Researcher: The target is Cmr5, an archaeal protein associated with the CRISPR type III-B module: MQSFSKILLNKQYARIGDGVSNLIYSLALFTATGEVKKTKLPGSILATALKASGLRSRLPSRQDKYGLSDAAEALIGYAWLKGKIEIKDVAISIASLINSKVPLKDNFENLVLGFTLLLKKVVEELSKEVE

The starting design is a 78-residue minibinder: DEEELEEILDQIDELQADFVLFVAKYFAKMEKFLKEKGDDDKLPSARKDYKKFLKLIEEGFKNLREAVVELFEEEEKQ

The predicted pose of the binder on its target:
Amino acid sequence: MQSFSKILLNKQYARIGDGVSNLIYSLALFTATGEVKKTKLPGSILATALKASGLRSRLPSRQDKYGLSDAAEALIGYAWLKGKIEIKDVAISIASLINSKVPLKDNFENLVLGFTLLLKKVVEELSKEVE
Amino acid sequence: DEEELEEILDQIDELQADFVLFVAKYFAKMEKFLKEKGDDDKLPSARKDYKKFLKLIEEGFKNLREAVVELFEEEEKQ
């Protein structure tokens, strides 16, 4: 989708999405574990989630890991600006996937799944608007 | 435009208030649990962690507001 490609490359949306995704992450961790020490979502989670959601093909072929995470953030930022996602609701959903009985480092795949589902939902919601 | 920016900033203010309230309610329950369990010696550490998290929440919302303002400033330059 050409409109998705423009969104995915927008640096201003990515900056908003960085803030939104970090708030989602910190609230999800707090909800799942009571942990209060992390507020920065690792870019590797977003880059992996972008690839798993099938959006890599919408980007230029020479994107590195940081370019992929920026694209995911741009989509998240845009969706939030358009009222398509609510931070609290997304954080609760992701929190339900976190295994609170293991260290955070062992939740990488669970967090990737959570953000993959978020990105897929965003694509679905935005596709309805284009129509 | 300035109306859309103000609406988004108002939404951020409301979201921040909801975040803080949620965390405060959780912490109040944590304090009650620690007191009922007899773990009063853990309260100072728990309060320190709570204050640190409130500070991180404040910084996160400040950064989000700045990103939104920057978006609208870049649009004004067009």

How does it sit on the target?

Modeller: Every structure and effect here comes from computation, and none has been confirmed by experiment. The binder lays two helices against a largely helical surface. From the first, Ile8 and Ile12 rest on the target's Trp80, while Phe19, Phe22, Val23 and Tyr26 cover a nonpolar patch around its Leu23, Leu27 and Phe30. The second runs from the target's loop at Val36 and Thr39, past Leu23 and Ile16, to Gln12, with binder Glu70 forming a salt bridge to target Arg15.

Researcher: Would you expect Gly60→Gln, in the binder's second helix, to destabilise the complex?

Modeller: No, the complex is likely stabilised. Glycine only grazes the target's Leu23. Glutamine lies against Asn22 and Leu23, and hydrogen-bonds to Ser26 and the backbone of Thr39. It seems to fill a gap and bridge a target helix and the neighbouring loop. This becomes the best design so far.

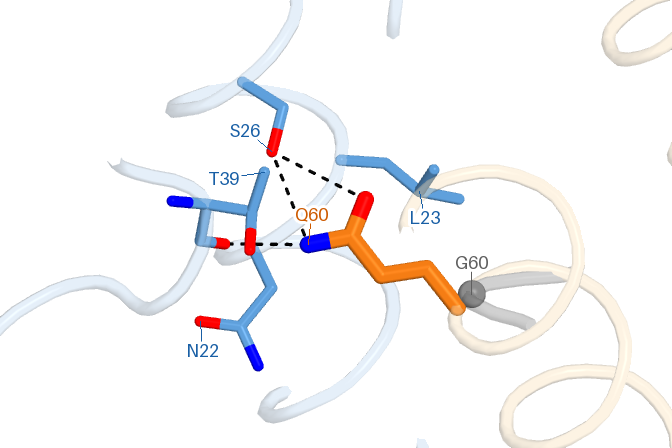
Gly60→Gln beside target Asn22, Leu23, Ser26 and Thr39, with the old side chain in gray, the new one in orange and target residues in blue. These views use one predicted model apiece and draw its polar contacts as dashes; only those that persist from model to model count as bonds in the text.

Researcher: Is Phe19→Val, in the first helix, an improvement on that?

Modeller: No, it is predicted to be roughly equal, so Phe19 stays. The ring touches the target's Ser26 and Leu27, whereas valine reaches only Leu27. Binder Phe22 meanwhile trades target Phe30 for Lys88 and Ile92, and such readjustment may make up for the smaller side chain.

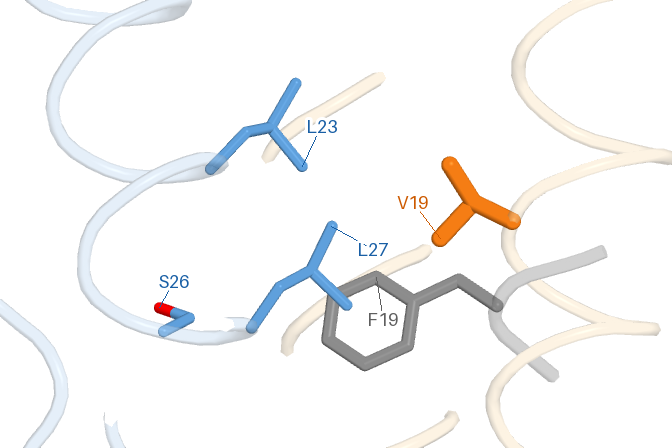
Phe19→Val with target Leu23, Ser26 and Leu27.

Researcher: What does Lys35→Arg do to target engagement?

Modeller: Probably nothing, and it is not kept. Neither side chain makes lasting contact with the target from this first-helix position, and the positive charge is conserved.

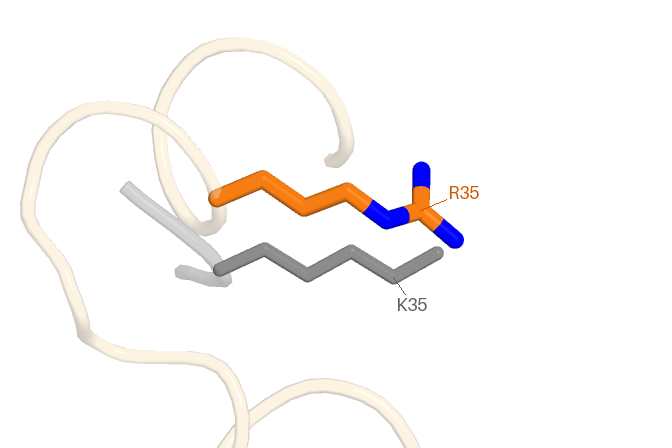
Lys35→Arg, with no target residue near enough to be drawn.

Researcher: A colleague thinks Leu15→Trp binds more poorly than the best design so far. Is that true?

Modeller: Yes, predicted binding is far poorer, so Leu15 stays. From the first helix, leucine touches the target's Ile87 and Lys88. Tryptophan lies on Trp80 and Ile87 instead, and the salt bridge from binder Asp18 to target Lys88 disappears. The bulky ring may disturb how the helix sits.

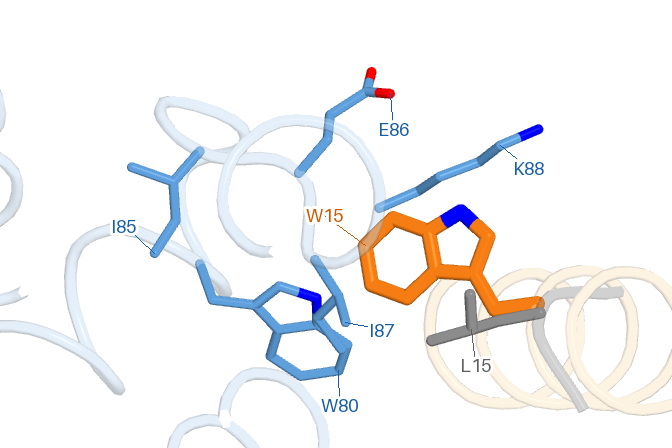
Leu15→Trp with target Trp80, Ile87 and Lys88.

Researcher: Would Glu66→Asn destabilise the complex?

Modeller: No, stability likely stays the same, and Glu66 is retained. Either residue only brushes the target's Arg15 from the second helix, which may be why removing the negative charge matters so little.

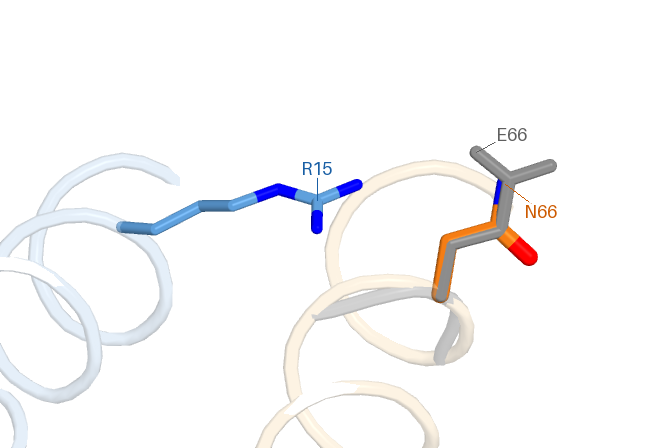
Glu66→Asn with target Arg15.

Researcher: Does Asp49→Gln improve on the best design so far?

Modeller: Yes, it is a predicted improvement, and it is carried forward with Gln60. Aspartate, in the second helix, hardly reaches the target's loop at Val36 and Lys37. Glutamine rests against Glu35 and hydrogen-bonds to the backbone of Val36. Its extra length plausibly allows that bond, and losing a negative charge near Glu35 may help. Contacts also shift along the first helix, so the gain may not be wholly local.

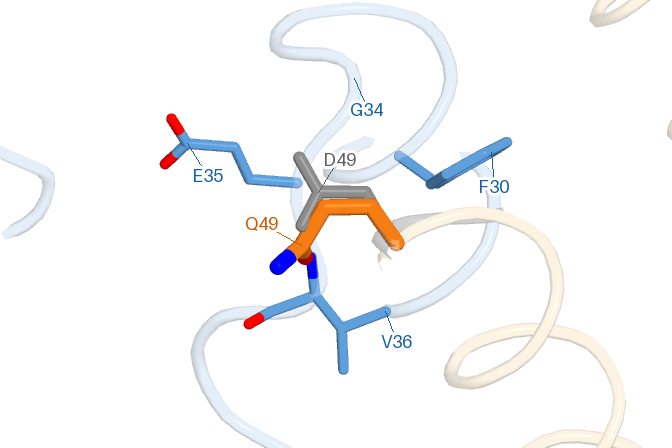
Asp49→Gln, with the old binder laid onto the new pose, beside target Phe30, Gly34, Glu35 and Val36.

Researcher: What follows for engagement from Phe53→Leu?

Modeller: Probably weaker engagement, so Phe53 stays. From the second helix, its ring spans the target's Ser26, Leu27, Phe30 and Val36. Leucine keeps Phe30 and Val36 but loses the others. It is still hydrophobic, but apparently too small to cover this patch.

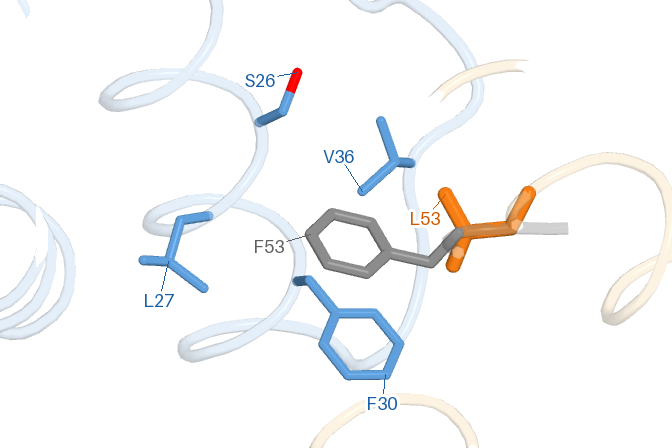
Phe53→Leu with target Ser26, Leu27, Phe30 and Val36.

Researcher: My colleague expects Ile12→Phe to bind more poorly. Do you agree?

Modeller: Yes, the prediction is for poorer binding, and the change is dropped. Isoleucine in the first helix sits against the target's Trp80, while phenylalanine scarcely meets it. Binder Val23 also loses target Phe30. An aromatic partner might seem natural for tryptophan, but the compact, branched side chain appears to fit better.

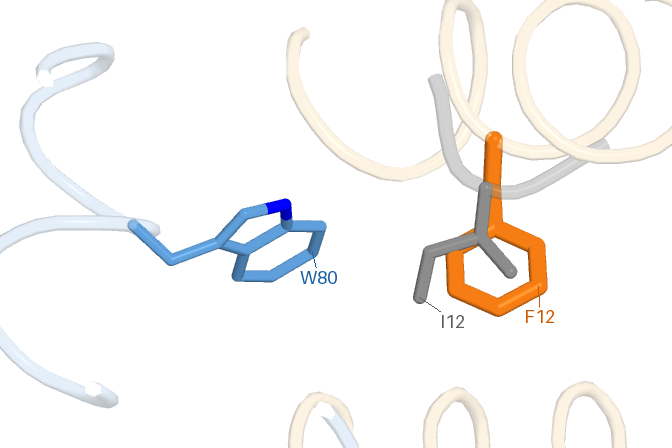
Ile12→Phe with target Trp80.

Researcher: Would you expect the binder's Met30→Phe to destabilise the complex?

Modeller: No, stability is likely unchanged, and Met30 remains. Methionine touches the target's loop at Gly34 from the first helix, while phenylalanine finds no steady partner. Binder Asp18 regains its salt bridge to target Lys88, so either that compensates or the Gly34 contact contributes little.

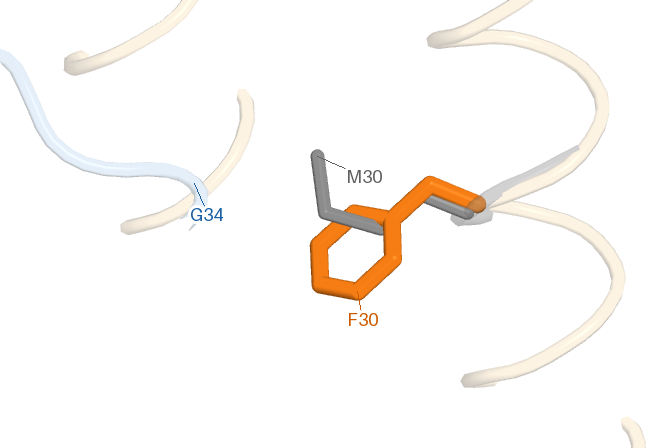
Binder Met30→Phe with target Gly34.

Researcher: Is Gln60→Asn an improvement on the best design so far?

Modeller: No, it is predicted to be a large step backward, so Gln60 stays. Asparagine still touches the target's Leu23, but loses Asn22 and the hydrogen bonds to Ser26 and the Thr39 backbone. It carries the same amide on a chain one carbon shorter, which suggests that reach matters as well as polarity.

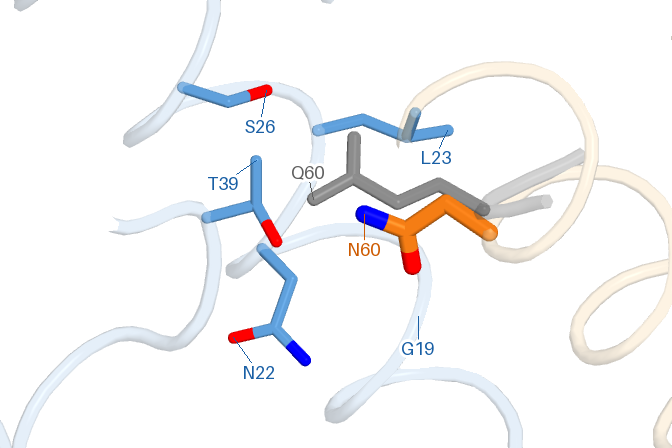
Gln60→Asn with target Asn22, Leu23, Ser26 and Thr39.

Researcher: Predict the consequence of Gln49→Met for engagement.

Modeller: Probably much weaker engagement, so Gln49 stays. Methionine lies against the target's Glu35 and Val36 but cannot donate a hydrogen bond to the Val36 backbone. Binder Tyr26 also loses its bond to the backbone of target Thr31. Since methionine is similar in length and also neutral, glutamine's amide looks like the important feature.

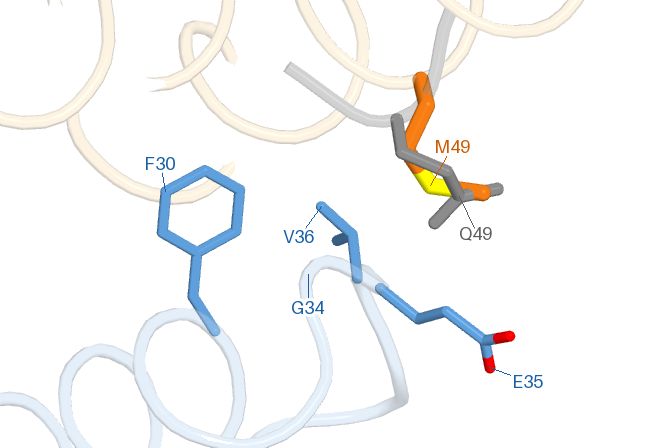
Gln49→Met with target Gly34, Glu35 and Val36.

Researcher: Is my colleague right that Lys52→Met binds more poorly?

Modeller: No, predicted binding is comparable, and Lys52 is kept. Both side chains rest on the target's Val36 from the second helix. That contact presumably uses lysine's hydrocarbon stem, which methionine can imitate without the charge.

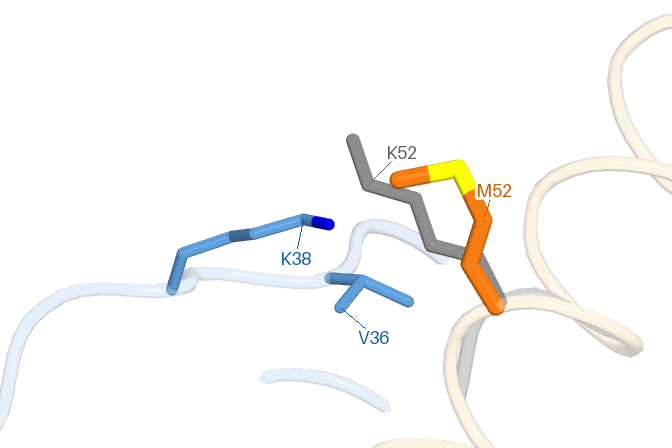
Lys52→Met with target Val36 and Lys38.

Researcher: Would Leu56→Tyr destabilise the complex?

Modeller: Yes, it is likely destabilised by a wide margin, so Leu56 stays. Leucine, in the second helix, nestles against the target's Thr39. Tyrosine touches Lys38 and hydrogen-bonds to the Thr39 backbone, but binder Phe19 loses target Ile87, and binder Phe22 loses Lys88 and Ile92. The larger ring may shift the binder, although similar contacts come and go in other rounds. A new hydrogen bond does not guarantee a better interface.

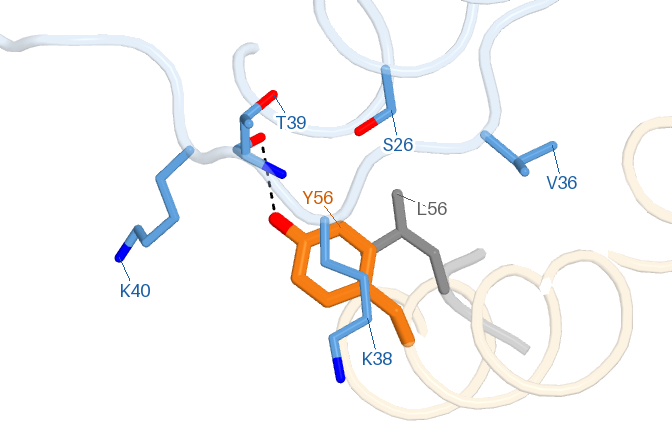
Leu56→Tyr with target Val36, Lys38 and Thr39.

Researcher: Does Leu64→Val improve on the best design so far?

Modeller: No, it is a predicted step backward and is not adopted. Leucine reaches from the second helix to the target's Ile16 and Trp80. Valine keeps Trp80 but exchanges Ile16 for Gly19, and binder Gln60 loses its hydrogen bond to target Ser26. The shorter side chain probably underfills this nonpolar site, and valine is also less suited to a helix.

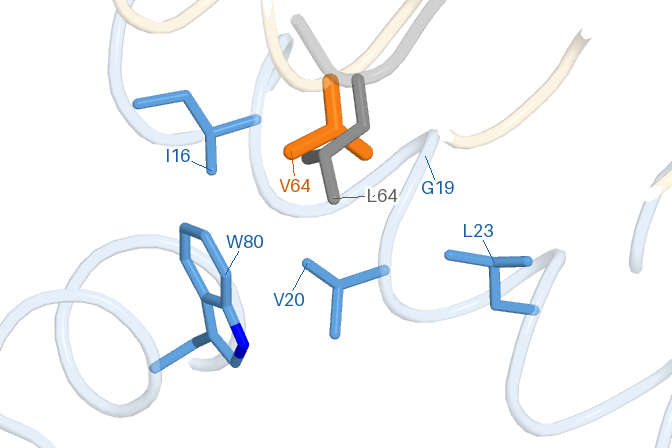
Leu64→Val with target Ile16, Gly19 and Trp80.

Researcher: How does Glu74→His affect engagement?

Modeller: Probably no change, so Glu74 remains. Both touch the target's Gln12 near the end of the binder's second helix, and histidine adds a hydrogen bond to it. At this edge of the interface, the bond may merely replace one with water.

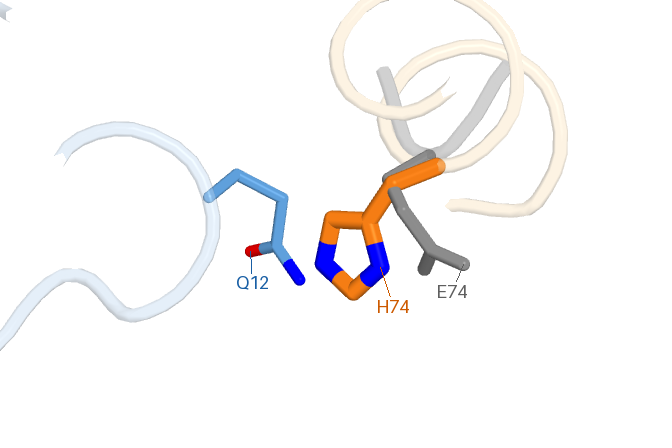
Glu74→His with target Gln12.

Researcher: My colleague suspects Gln60→Val binds more poorly. What is your view?

Modeller: Your colleague agrees with the prediction, which is for far poorer binding. Valine touches the target's Gly19 and Leu23, but has no polar group for Ser26 or the Thr39 backbone. Binder Gln49 also loses its hold on target Glu35 and Val36. Like glycine and asparagine, valine seems unable to bridge helix and loop, so Gln60 stays.

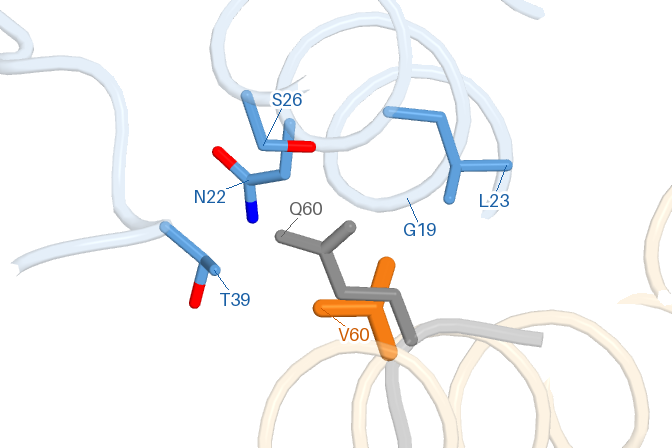
Gln60→Val with target Gly19, Leu23, Ser26 and Thr39.

Researcher: Would you expect Leu64→Arg to destabilise the complex?

Modeller: Yes, it is likely severely destabilised, and Leu64 stays. The variant cannot be placed on the target with confidence, so its contacts cannot be interpreted. Putting a long, charged side chain where leucine meets the target's Ile16 and Trp80 is a plausible cause.

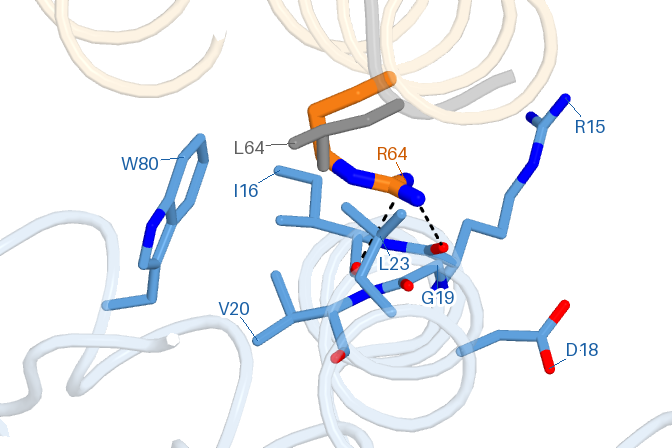
Leu64→Arg with target Arg15, Ile16, Val20 and Trp80.

Researcher: Which design is best overall?

Modeller: The one combining Gly60→Gln and Asp49→Gln. It is predicted to bind far better than the starting design, with a confidently modelled interface. Its sequence is: DEEELEEILDQIDELQADFVLFVAKYFAKMEKFLKEKGDDDKLPSARKQYKKFLKLIEEQFKNLREAVVELFEEEEKQ

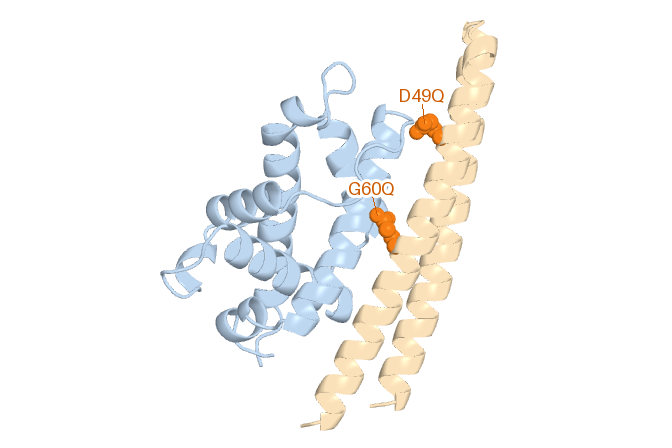
The final complex, with the target in pale blue, the binder in pale orange and the side chains that differ from the start as orange spheres.

Researcher: What does this target want from a binder?

Modeller: The predictions favor a closely fitted hydrophobic core with long, neutral amides reaching the target's loop. Binder Gln60 links target Ser26 to the Thr39 backbone, and Gln49 bonds to the Val36 backbone. The shorter or nonpolar residues tried at these positions all fare worse.

In the core, they favor a broad aromatic ring at binder position 53, over target Leu27, Phe30 and Val36, and leucine at 64, against Ile16 and Trp80. Positions 12, 15 and 56 do better with isoleucine or leucine than with the aromatic residues tried. Position 19 tolerates valine, and the changes at 30, 35, 52, 66 and 74 make little difference.

The things to avoid, by these predictions, are extra bulk at 12, 15 and 56, smaller side chains at 53 and 64, a positive charge at 64, and giving up either glutamine's hydrogen bonding to the loop.